The starting design is a 68-residue minibinder that lays two helices against the C-terminal strands of its target, adenosyl cobinamide kinase/adenosyl cobinamide phosphate guanylyltransferase from Eubacterium. All structures and outcomes here come from a predictive model, and real binding may differ.

The target sequence, possibly one domain of the protein: MLKLFIGGNSQGHNDLAIKAYNGIIADGKEDSIESIENADVIVNYHEFVRKIMENGKDPLEFSQNINAKAVACDEVGCGVVPMDKKQILYREAVGRSCCILAERAERVTRVICGIGVIIK

The starting binder: SEREEEKRAALQELRSFRDDLERAHEKYREQVAAGELSEEQQREKQAKFREAGEELKEMAERVRELLQ

Modelled complex:
């Protein structure tokens, strides 16, 4: 049963995901796709999305099939800085991936300033 | 229309973030009242809440531009 933690950069959602389940932890930024697919807890899920896209694969399919019990993902939004097409596609992919995870999750927690607010 | 749907979605996101921020701030006040946070932790969280307040203001400005 999946618990999803979302937040802006450095809001503490990775730490909360790690505390939510005692198991194998993988980092979407640092670990291989295979390691992440086999993890119980995934932090930096938005970087996993980037890694999948860089490998020419579909992050939505991975998001439908991961077996992790806790996932932390940054809320990747539109900043005030102009974005090229590649950055726009990345933002959209993270958003759609998080929607898939949120639909699957039994609980979704938005983390603001280290404080979790349950929104599902 | 597409523009009206964009306006509705943006307003919805603004209200959602404001409500979530208010709930998070209330929990922070409870933690302070319970003596759960050091003075340094309080300063760090106060700075983060100020940054979140600025983000809320930026979101509100973007919504205002869409309504024009």
């Amino acid at each position: 049963m999946l618990k999803l933690f979302i937040g802006g950069n450095s809001q503490g959602h990775n730490d909360l995901a790690i505390k939510a389940y005692n198991g194998i932890i993988a980092d979407g930024k640092e670990d291989s796709i295979e390691s992440i697919e086999n993890a119980d807890v995934i932090v930096n899920y938005h970087e996993f999305v980037r890694k999948i896209m860089e490998n020419g694969k579909d992050p939505l399919e991975f998001s439908q099939n991961i077996n992790a019990k806790a996932v932390a993902c940054d809320e990747v939004g539109c900043g005030v800085v102009p974005m090229d097409k590649k950055q726009i596609l990345y933002r959209e992919a993270v958003g759609r991936s998080c929607c898939i995870l949120a639909e699957r999750a039994e609980r979704v927690t938005r983390v603001i300033c280290g404080i979790g607010v349950i929104i599902k | 229309s597409e523009r009206e749907e964009e306006k509705r979605a943006a307003l919805q996101e603004l209200r959602s973030f404001r409500d979530d921020l208010e709930r998070a701030h209330e929990k922070y006040r409870e933690q302070v009242a319970a003596g759960e946070l050091s003075e340094e932790q309080q300063r760090e969280k106060q700075a983060k809440f100020r940054e979140a307040g600025e983000e809320l203001k930026e979101m509100a400005e973007r919504v205002r531009e869409l309504l024009q």

On the binder's first helix, D20 forms a salt bridge with target R110, while A24, K27 and Y28 gather around target I115. Binder R23 lies against target V117, and R23 and K27 hydrogen-bond to the target backbone at I118 and G116, respectively. From the second helix, K45, K48 and F49 meet the target's loop at C113. Throughout, substitutions are in the binder, and the residues they touch belong to the target.

What happens with Y28F, A52E and E58R together? Y28 rests on I115, A52 grazes C113, and E58 has no stable contact. The design is inferior by the score, and the model cannot place it confidently. Burying a glutamate beside C113 could be costly, but the three effects cannot be separated.

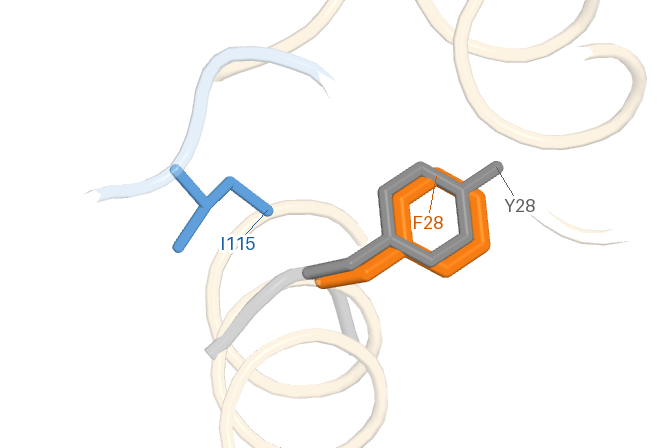
Y28F near target I115, overlaid on the earlier pose, with the old side chain gray, the new one orange and the target's residues blue. These views use one predicted model apiece and draw its polar contacts as dashes; the text follows the consensus of the predictions, so the two can differ.

What about A24G, which removes the methyl group lying against I115? It is predicted to weaken binding, and leaves the pose uncertain. Glycine offers no side chain to the isoleucine and tends to destabilize helices, either of which could be responsible.

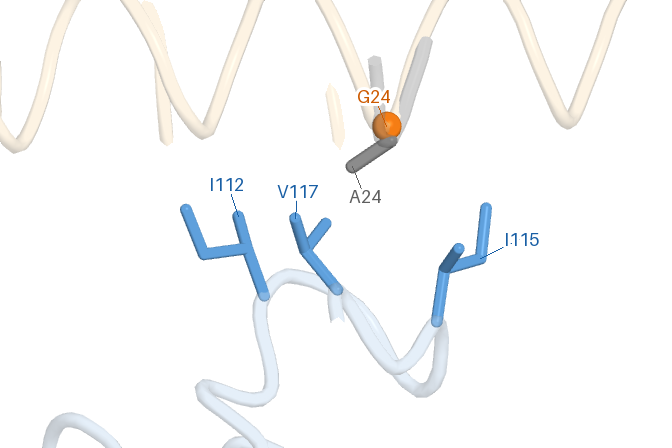
A24G with target I112, I115 and V117.

How does the combination F17Y, K45R and F49M fare? F17 brushes R110 and I112, K45 hydrogen-bonds to the C113 backbone, and F49 sits against C113 and I115. By the score this design is inferior, with no dependable pose. Each swap looks conservative, but a new hydroxyl, a broader charged tip or a lost ring could each disturb the fit.

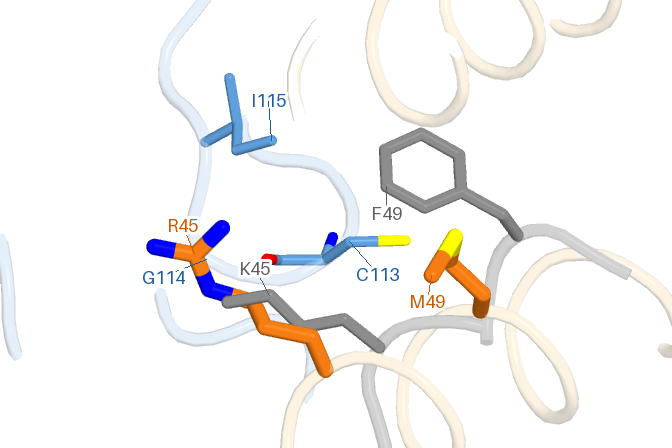
K45R and F49M beside target C113, G114 and I115.

And R23K, A24V and K48A? R23 touches V117 and bonds to the I118 backbone, A24 meets I115, and K48 leans on C113. The trio is predicted to strengthen binding and becomes the best design so far. V24 reaches I112, I115 and V117, and A48 still touches C113. K23 keeps V117 but lacks the hydrogen bond, and F49 loses I115. Wider hydrophobic contact or the removal of a charge beside the loop may help, though no one substitution can take the credit.

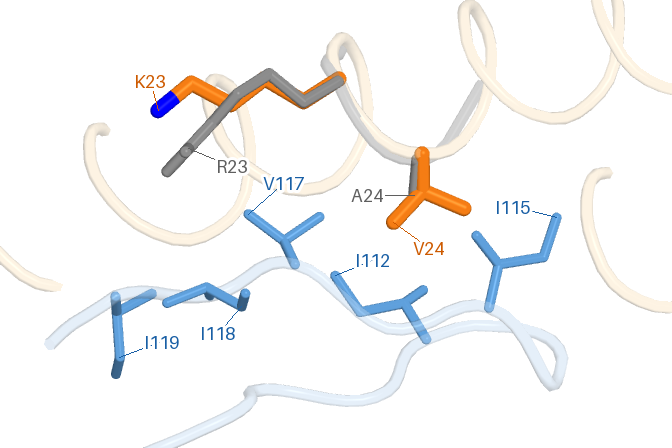
A24V and R23K with target I112, I115, V117, I118 and I119.

What does E55H do to this new design? E55, on the second helix, makes no lasting contact with the target. The substitution is predicted to weaken binding greatly, and no reliable pose emerges. The contacts do not explain this.

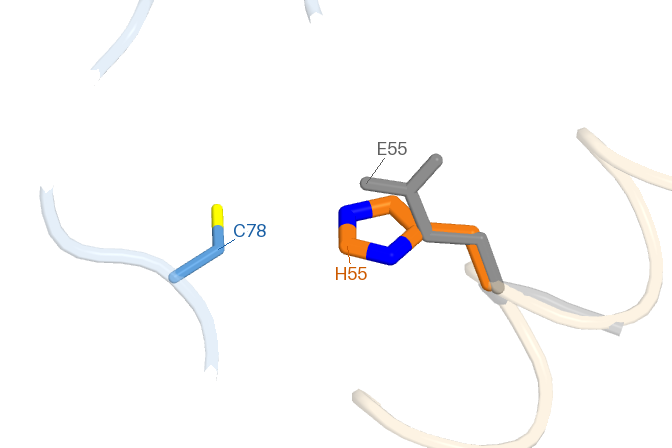
E55H near target C78, overlaid on the earlier pose.

What follows from F17W, D20R and A52R? In the best design so far, F17 sits against R110 and I112, D20 pairs with R110, and A52 just reaches C113. The result is far inferior by the score and cannot be placed with confidence. D20R would put a positive charge against the target's arginine, a plausible cause, although the other two substitutions also add bulk.

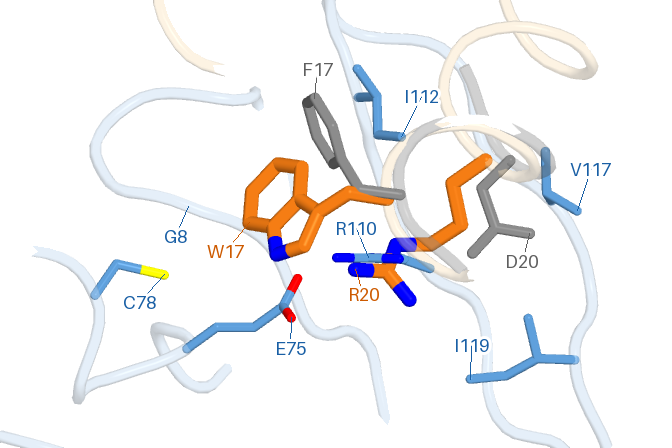
D20R and F17W overlaid on the earlier pose, with nearby target residues including R110, I112 and V117.

How about D20H alone? The aspartate both lies against R110 and forms a salt bridge with it. Binding is predicted to weaken sharply, and the pose becomes uncertain. Histidine carries no negative charge, so the likely cost is the lost ion pair.

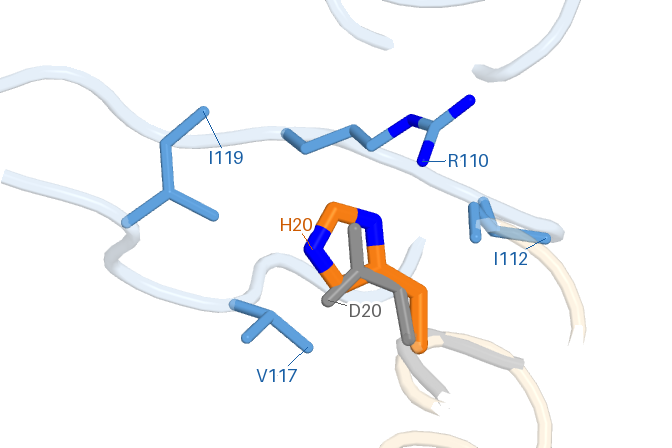
D20H overlaid on the earlier pose, with target R110, I112, V117 and I119.

What if the ring that rests on R110 and I112 is replaced, through F17Q? This design is far inferior by the score, without a trustworthy pose. A flat aromatic ring suits both an isoleucine and the long side chain of an arginine, and a flexible, polar glutamine probably covers them poorly.

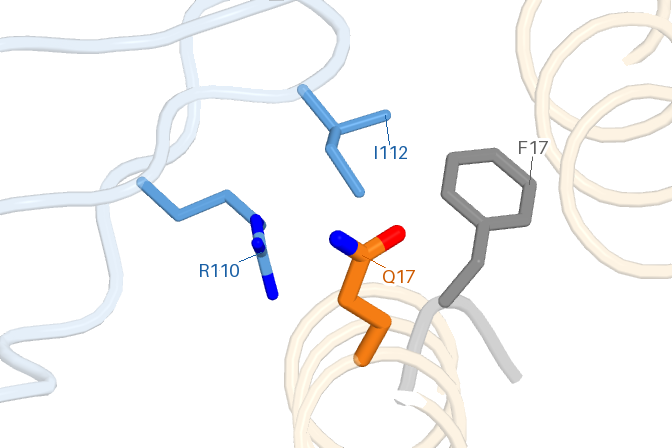
F17Q beside target R110 and I112.

What is the effect of K45Y? The lysine donates a hydrogen bond to the backbone of C113. The model predicts much weaker binding and finds no convincing placement. A slender, flexible lysine can bring its amine to a backbone carbonyl, a reach that a stiff tyrosine may be unable to copy.

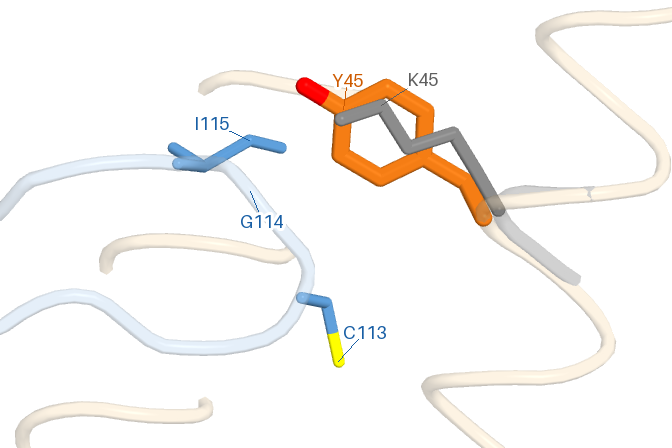
K45Y overlaid on the earlier pose, beside target C113, G114 and I115.

What comes of V24A, a return to the original residue? V24 touches I112, I115 and V117. The design is about level by the score, so valine stays. A24 holds I112 and I115 but not V117, while L21 picks up I112 and F49 regains I115. These neighbors may compensate for the smaller side chain, and valine alone seems not to explain the earlier three-substitution gain.

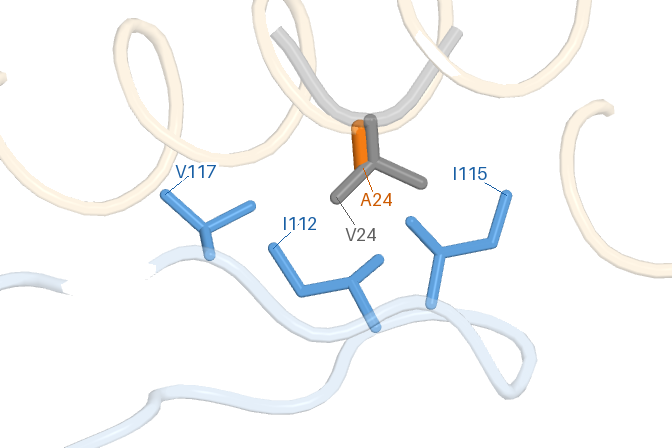
V24A with target I112, I115 and V117.

Where do F17R, F49S and R62M lead? F17 lies on R110 and I112, F49 on C113, and R62 only skims G79. Together they are predicted to weaken binding severely, leaving the pose unresolved. Two aromatic contacts go at once, and a positive charge arrives near R110. Any of these could contribute.

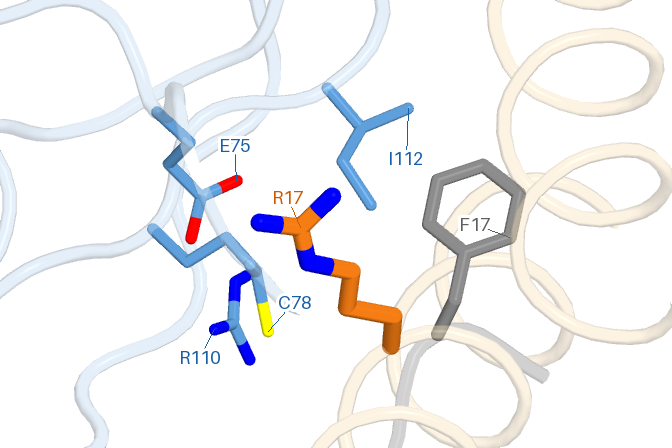
F17R with target E75, C78, R110 and I112.

And F17A by itself, trimming the side chain that meets R110 and I112? It is far inferior by the score, again with no firm pose. Alanine favors helices and adds no polar group, so this points to the missing ring as the problem, in agreement with the glutamine result.

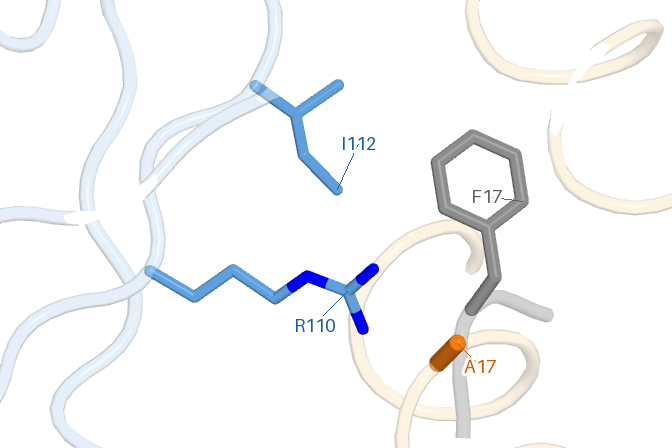
F17A beside target R110 and I112.

What does Q31M bring? Q31, farther along the first helix, makes only glancing contact with I115. The substitution is predicted to strengthen binding substantially, and it is carried forward. M31 settles against I115. Elsewhere, D20 gains V117 and L21 gains I112, while K23 slips away from V117. Methionine is about as long as glutamine but nonpolar, so it probably extends the hydrophobic cover over the isoleucine.

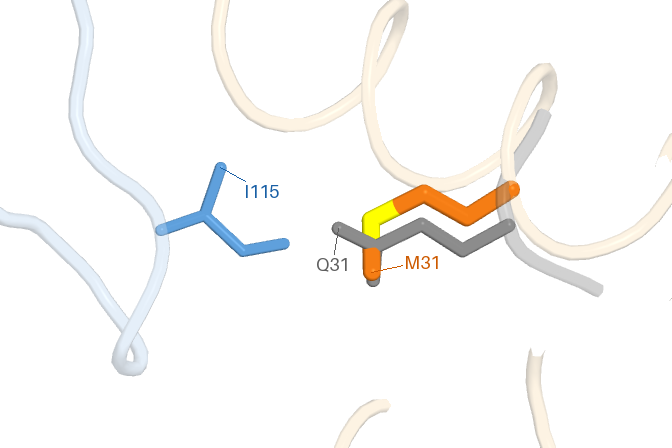
Q31M next to target I115.

How does D20H fare with M31 in place? D20 now touches V117 as well as holding its salt bridge to R110. Once more the design is far inferior by the score, and its placement is unreliable. The added packing at I115 apparently cannot make up for the missing charge pair.

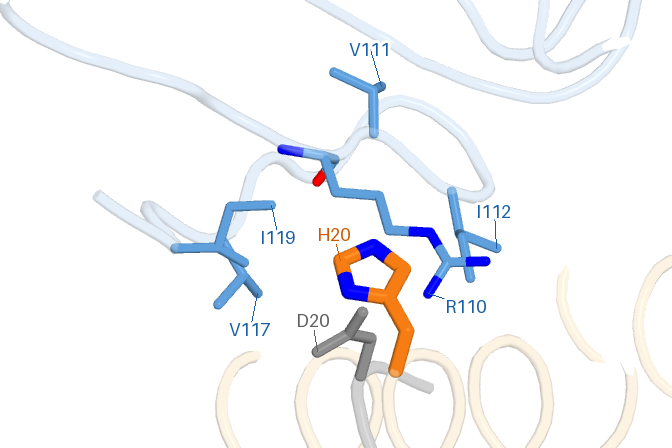
D20H with target R110, V111, I112, V117 and I119.

What about D20Q, K23A and Y28F as a set? D20 engages R110 and V117, whereas K23 is only in faint contact with V117, as is Y28 with I115. Predicted binding weakens greatly, and the model settles on no clear pose. Glutamine can hydrogen-bond but is uncharged, which fits the other losses at position 20, though K23A and Y28F may share the blame.

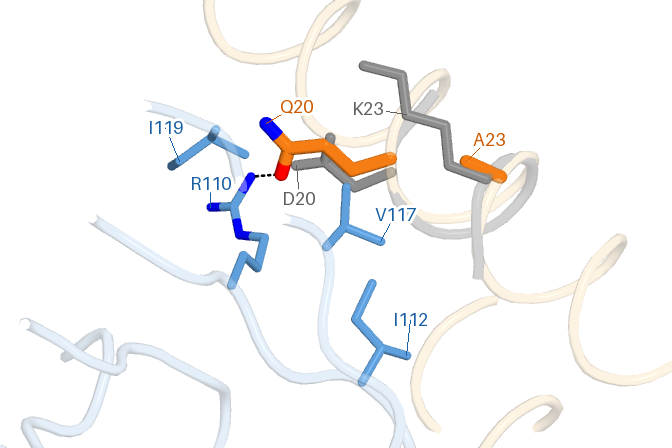
D20Q and K23A with target R110, I112, V117 and I119.

What happens with K23R, which restores the starting residue? The lysine hardly reaches V117. This design is superior by the score and becomes the best design so far. R23 lies against V117 and recovers the hydrogen bond to the I118 backbone. Arginine's longer reach and several donor groups likely let it do both jobs. This suggests that the earlier design containing R23K improved in spite of that substitution.

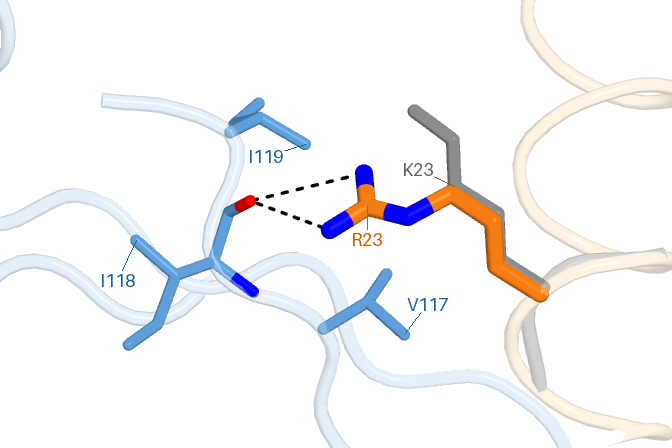
K23R with target V117, I118 and I119.

What does the charge reversal R62E do? R62 has no persistent partner on the target. Predicted binding is essentially unchanged, and the substitution is not kept. E62 only brushes G79, so the position is probably too peripheral for its charge to matter much.

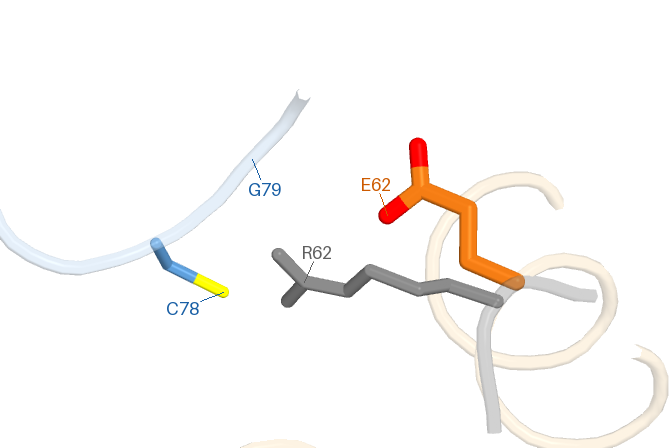
R62E near target C78 and G79.

The best design overall is therefore the one made by restoring R23. It differs from the start by A24V, Q31M and K48A, is far superior to it by the score, and has a confidently predicted interface.

Its sequence: SEREEEKRAALQELRSFRDDLERVHEKYREMVAAGELSEEQQREKQAAFREAGEELKEMAERVRELLQ

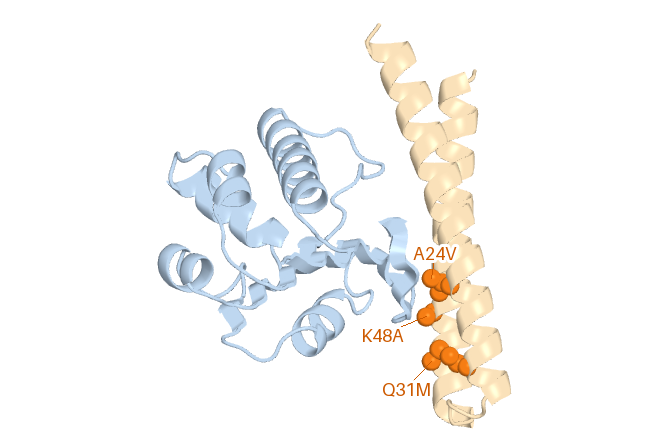
The final complex, with the target pale blue, the binder pale orange and the side chains that differ from the start as orange spheres.

What the predictions favor against this target is a helix that covers the hydrophobic strand residues I112, I115 and V117, with polar anchors around them. At target R110, they favor aspartate at binder position 20 for the salt bridge and phenylalanine at 17, which also meets I112. In the final model, binder S16 adds a hydrogen bond to R110 and L21 lies on I112. Position 24 suits a small nonpolar side chain, either alanine or valine. Methionine at 31, the clearest single gain, joins K27 and Y28 around target I115.

The target's backbone is best met by long hydrogen-bond donors: binder R23 to I118, K45 to C113 and, though it was never varied, K27 to G116. Binder A48 and F49 lie against C113, but neither position was tested alone.

The predictions argue against removing the negative charge at binder position 20, giving up the ring at 17, or placing glycine at 24 or tyrosine at 45. Lysine at 23 is less favored than arginine. Histidine at 55 also fares poorly, a reminder that a position with no steady target contact is not always free to change.